Mutating a minibinder against a putative restriction endonuclease domain

An arginine projects from a helix of the target, a putative restriction endonuclease domain-containing protein from Pseudomonadota, near the exposed edge of a beta sheet. A 65-residue minibinder lays its first helix against this arginine and pairs its second strand with the sheet. All structures and binding effects described here are predicted by computation, and none has been measured.

Target sequence: MADPQPAGMTAEAYLAWEAEQPLKHEFVAGEIFAMGGASDRHVTVTLNVASALRQQLRGGGCRTYMADMKVRVAAADAFFYPDVLVTCDPADHQRSQHKEAPCLVVEVLSPSTAAYDRGAKFAAYRKLPSLREYLLIDPEIGSLELYRADGQGHWVLYPHEAHEEVVLASLEARLIGAEVFEDAPPGPEPR

Starting binder: SEELIIVIDLPMSDEELDEVIRFLIRLSKKRDLKIILADEVDGFSGDNVIIVTSENYKKFIKKYE

Residues numbered above 100 belong to the target, and the others discussed belong to the binder. On the binder's helix, D14 hydrogen bonds to the backbone of A120, D18 forms a salt bridge with the arginine, R118, and I21 rests against it. On the strand, I35 and L37 make backbone hydrogen bonds with L157 and W155, respectively. Each round mutates the parent sequence, the best design so far, and is compared with it.

Round 1 tries L37F, and predicted binding is about the same. The ring keeps the leucine's contact with Y147 and trades F122 for L157, while the backbone bond to W155 persists. The parent sequence stays.

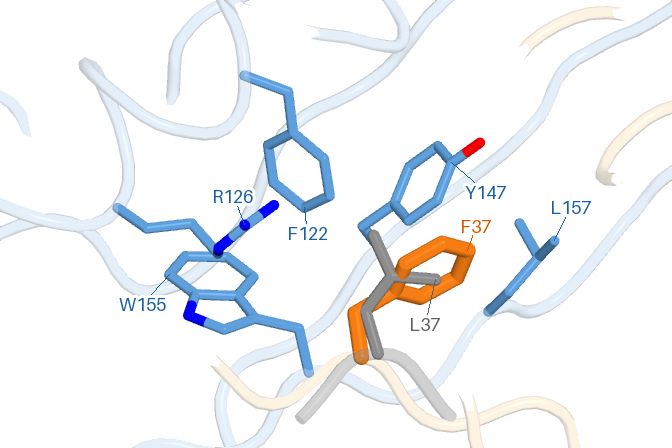
L37F, with the old side chain in gray, the new one in orange, and target F122, Y147, W155 and L157 in blue. Here and below, any dashes link polar atoms that lie close in one sampled model; the text follows the consensus of the predictions, so the two can differ.

Round 2, S13T+L37F, also leaves predicted affinity level and is not kept. Loop position 13 has no lasting contact with the target as serine or threonine, and F37 behaves as before.

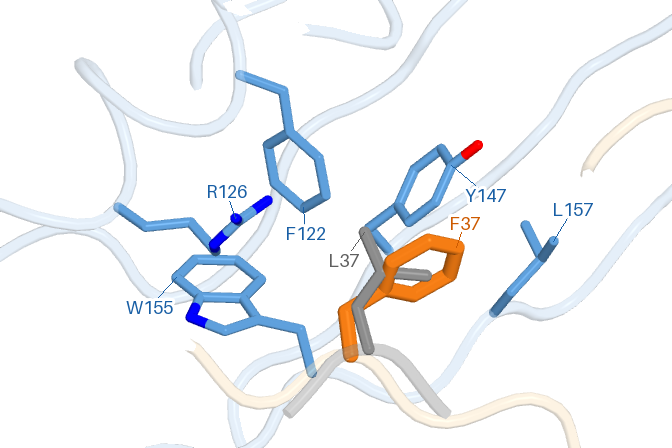
L37F among target F122, Y147, W155 and L157.

In round 3, I21K+I35L is predicted to bind far worse. I21 lay against R118, whereas the lysine hydrogen bonds to that residue's backbone and to Y147. L35 preserves the contacts with L157, but elsewhere I25 loses L157 and E15 loses A115. Partly burying a charge may cost more than the new hydrogen bonds repay, although the two mutations cannot be judged separately.

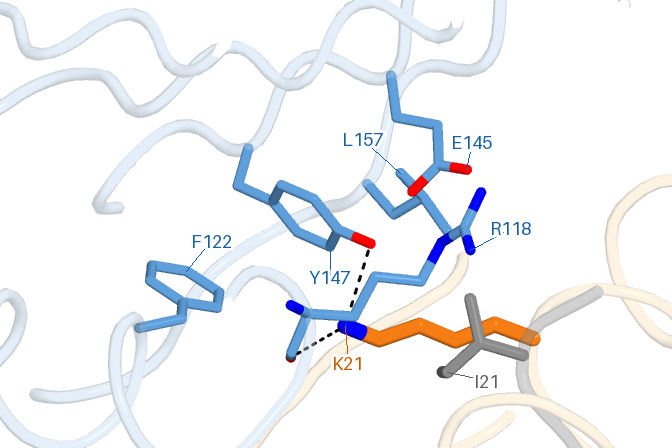
I21K near target R118, E145, Y147 and L157.

Round 4 makes I36A, with little change in predicted binding. The isoleucine leaned on H154 and the alanine touches V156 instead, suggesting that this strand position does not need bulk. I36 is retained.

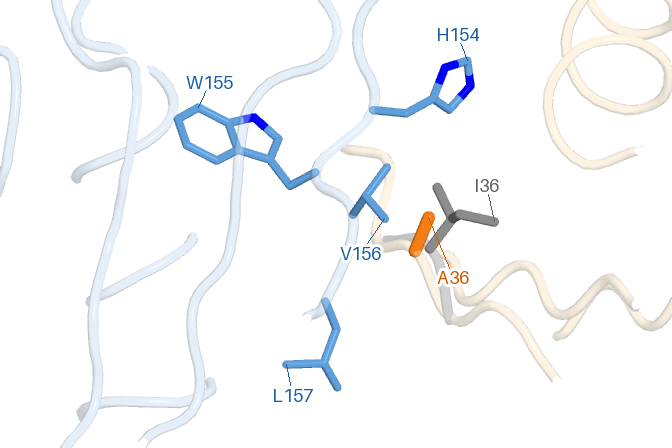
I36A beside the target stretch from H154 to L157.

With L37F+D47E in round 5, the complex is predicted to be about as stable as before. F37 again sits against Y147 and L157, and neither acid at loop position 47 engages the target. The starting design is still the parent sequence.

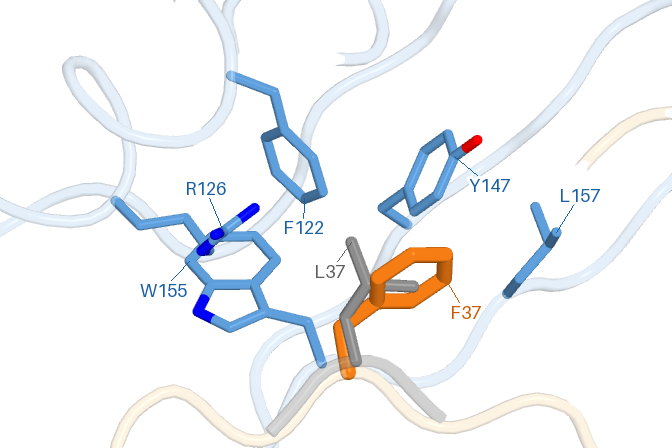
L37F with target F122, R126, Y147 and L157.

Round 6 tries L17V, and predicted affinity rises sharply. The leucine only grazed R118 and G119, while the shorter valine settles against G119. Glycine leaves the target's helix backbone exposed, and a compact side chain may fit that surface better. F44 also gains contact with H154, though D14, E15 and L37 each lose some packing, so the contacts only partly explain the size of the gain. L17V enters the parent sequence.

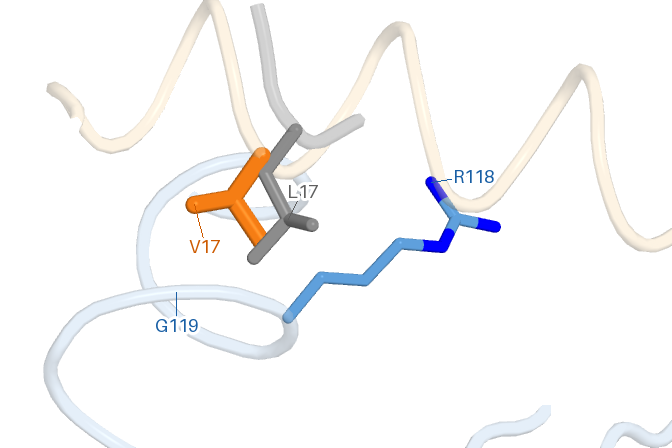
L17V opposite target R118 and G119.

In round 7, D39E is predicted to bind about as well as the new parent sequence and is left out. Either acid forms a salt bridge with R126, so the extra length seems to add nothing.

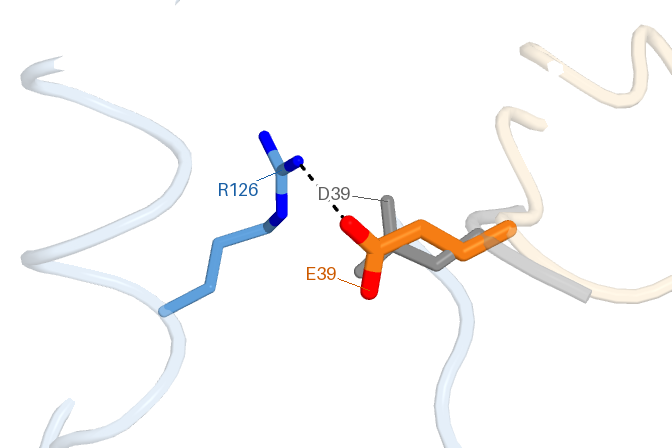
D39E and target R126.

Round 8 brings E15R+I21L, and predicted affinity holds steady. Position 15 only brushes A115 with either charge. L21 keeps the contact with R118 and adds Y147 without evident benefit, and the parent sequence is unchanged.

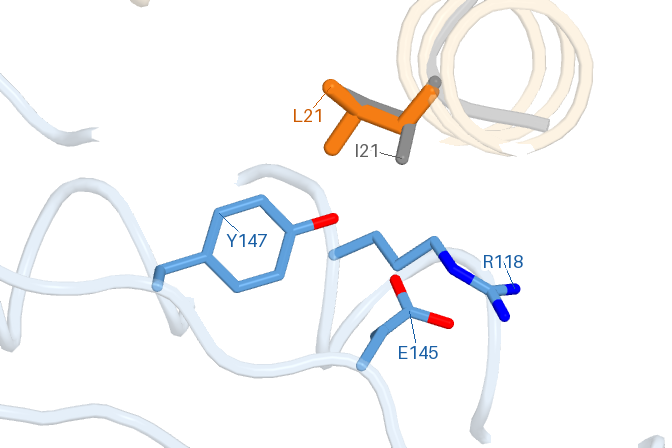
I21L with target R118, E145 and Y147.

For R22E+A38R in round 9, predicted binding is again similar. Glutamate turns a like-charge encounter with R118 into a salt bridge, and R38 lies against H154, which alanine scarcely reached. Both changes look helpful, so the contacts do not explain the result; exposed salt bridges often yield little because water competes for the charges. Neither mutation is kept.

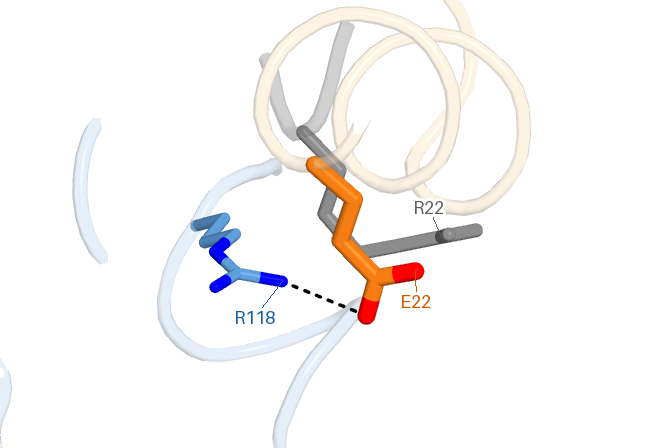
R22E beside target R118.

Round 10, I35Y, is predicted to destabilize the complex greatly. Isoleucine supplied both packing and a backbone hydrogen bond to L157, but tyrosine holds no consistent contact with the target. The large ring probably cannot fit where the strands pair.

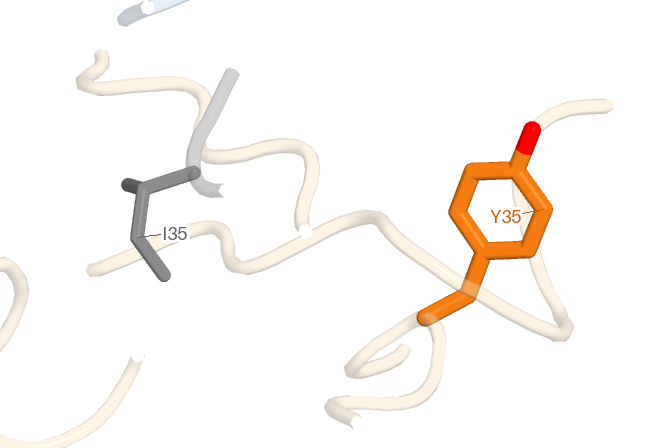
I35Y, with the old binder laid onto the new pose and no target residue close enough to draw.

In round 11, D14N+E40D is predicted to bind better. Asparagine keeps the aspartate's contact with A115 and its hydrogen bond to the A120 backbone, while giving up Y116. D40 just reaches H154, where E40 had no regular partner. A neutral amide may be cheaper to withdraw from water than a carboxylate, but either mutation could be responsible. Both join the parent sequence.

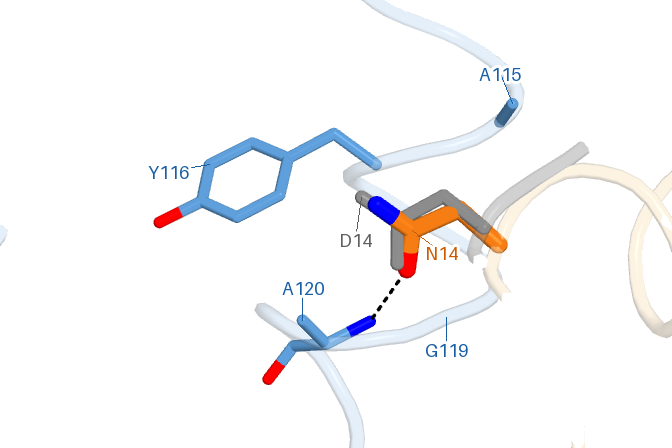
D14N with target A115, Y116, G119 and A120.

Round 12 tries L37F on this background, and predicted affinity hardly moves. The ring adds packing against W155 and L157 while I21 shifts from L157 to Y147, so the two side chains may largely be redistributing the same surface. L37 stays.

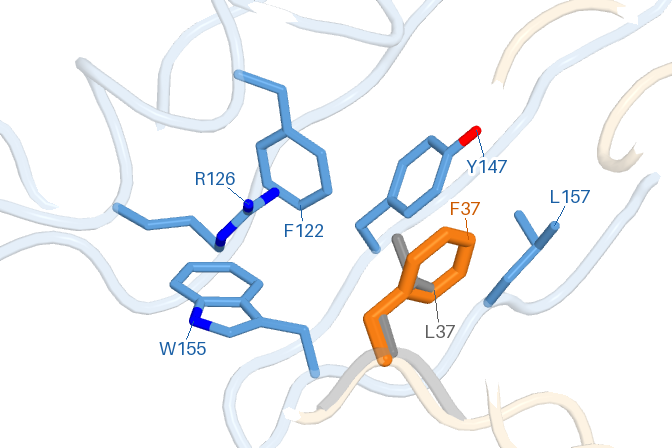
L37F amid target F122, Y147, W155 and L157.

With L10I+D18L in round 13, predicted binding is weaker. Position 10 remains at the fringe of R126. L18 touches A115 and R118 but cannot form the aspartate's salt bridge, which is the likelier cause, though it is not tested alone.

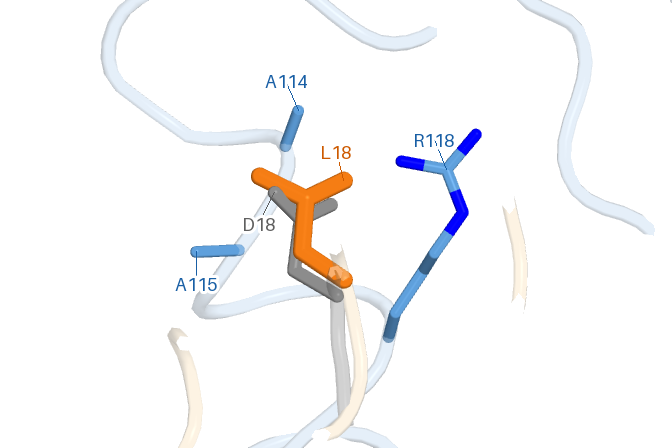
D18L facing target A114, A115 and R118.

Round 14, I21T+I50V, makes little difference to predicted binding and is not adopted. Threonine still meets R118 but loses L157, and position 50 is away from the interface. A small, uncharged polar residue thus appears acceptable at 21.

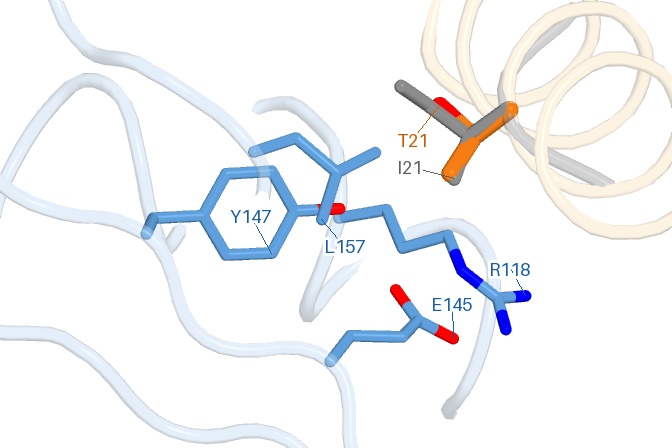
I21T near target R118, Y147 and L157.

Round 15 makes I35S+A38L, and predicted affinity falls steeply. The strand slips by one residue: the backbone bond to L157 passes from position 35 to I36, and the one to W155 from L37 to L38. S35 ends up against Y158, while L38 covers Y147 and L157. Removing one hydrophobic side chain and adding another farther along may encourage this shifted, apparently poorer pairing.

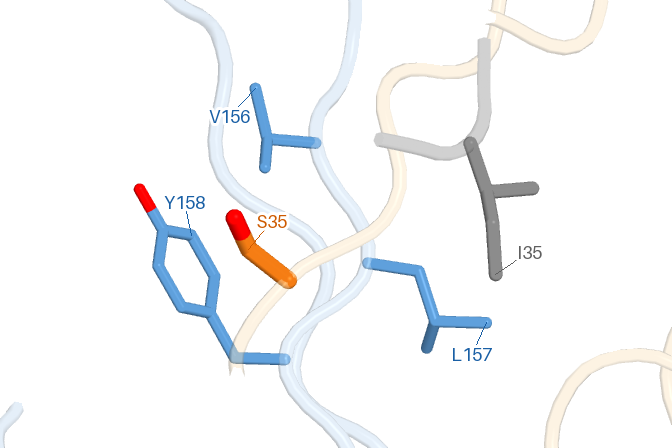
I35S with target V156, L157 and Y158, the old binder laid onto the new pose.

In round 16, N14L+V17D is predicted to bind worse. Leucine touches G119 and A120 but gives up the hydrogen bond to A120. V17, which in this parent sequence rests on R118, becomes an aspartate that only skims G119. Either the lost bond or the lost nonpolar packing could account for the decline.

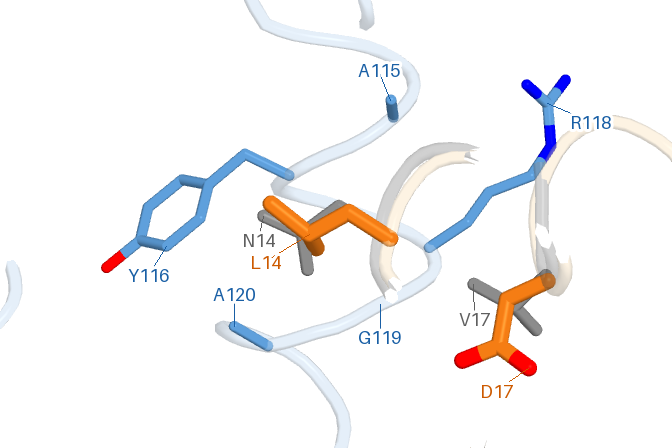
N14L+V17D opposite target A115, R118, G119 and A120.

Round 17 tries N14E+F44A, and predicted binding is much weaker. Glutamate lies against A115 and Y116 without bonding to A120, and alanine loses the ring's contact with H154. V17 also leaves R118 and I21 leaves L157. Gains elsewhere, including a salt bridge from K29 to E161, evidently do not compensate, and the blame cannot be assigned to one mutation.

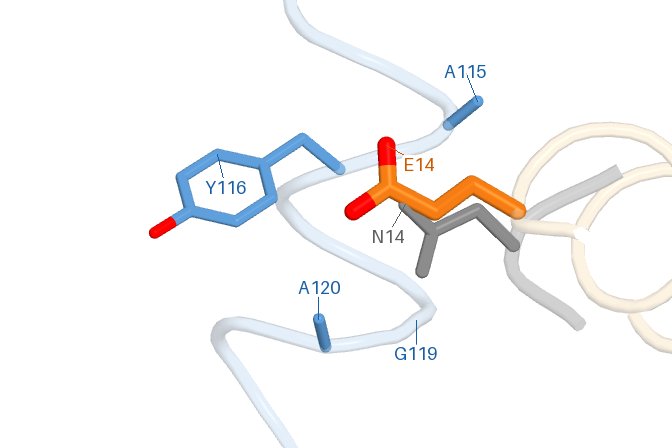
N14E with target A115, Y116, G119 and A120.

Round 18, D18V+F44S, is predicted to destabilize the complex. Valine touches A115 and R118 but forfeits the salt bridge, and serine lets go of H154. Either loss may matter, and the salt bridges gained by K29 with E161 and by D39 with R126 do not appear to offset them.

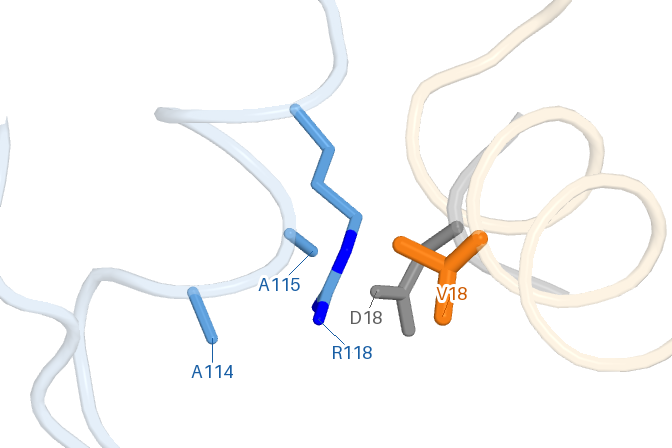
D18V facing target A114, A115 and R118.

The best design is the parent sequence from round 11. It carries D14N+L17V+E40D and is predicted to bind far better than the start, with a confidently modelled interface.

Final binder: SEELIIVIDLPMSNEEVDEVIRFLIRLSKKRDLKIILADDVDGFSGDNVIIVTSENYKKFIKKYE

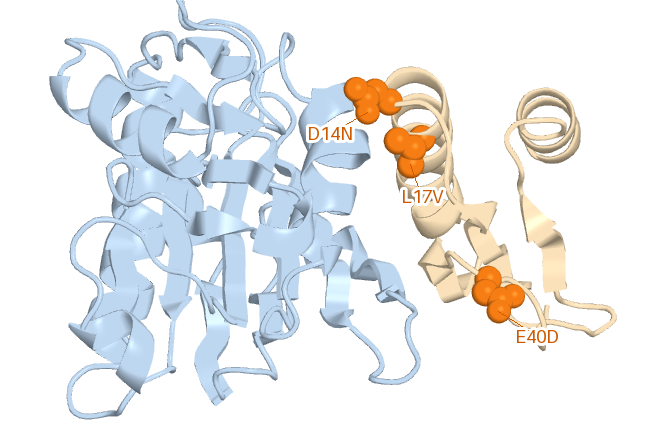
The final complex, with the target in pale blue, the binder in pale orange, and the side chains changed by D14N+L17V+E40D as orange spheres.

The predictions favor a binder that holds both the target's helix and its sheet edge. Against the helix, they favor a compact valine at 17, the clearest single gain, and an asparagine at 14 that hydrogen bonds to the A120 backbone. They also favor an aspartate at 18 to pair with R118 and a phenylalanine at 44 against H154, although the evidence for 14, 18 and 44 comes from paired mutations. Position 21 accepts isoleucine, leucine or threonine, while lysine is suspect.

Along the sheet, they favor isoleucine at 35 and leucine or phenylalanine at 37, in register with L157 and W155. Avoid a bulky ring at 35, changes that let the strand slip, and trades of the polar bonds at 14 and 18 for packing alone. Adjusting charged residues at 15, 22, 39 and 47 brings no predicted benefit in the variants tried.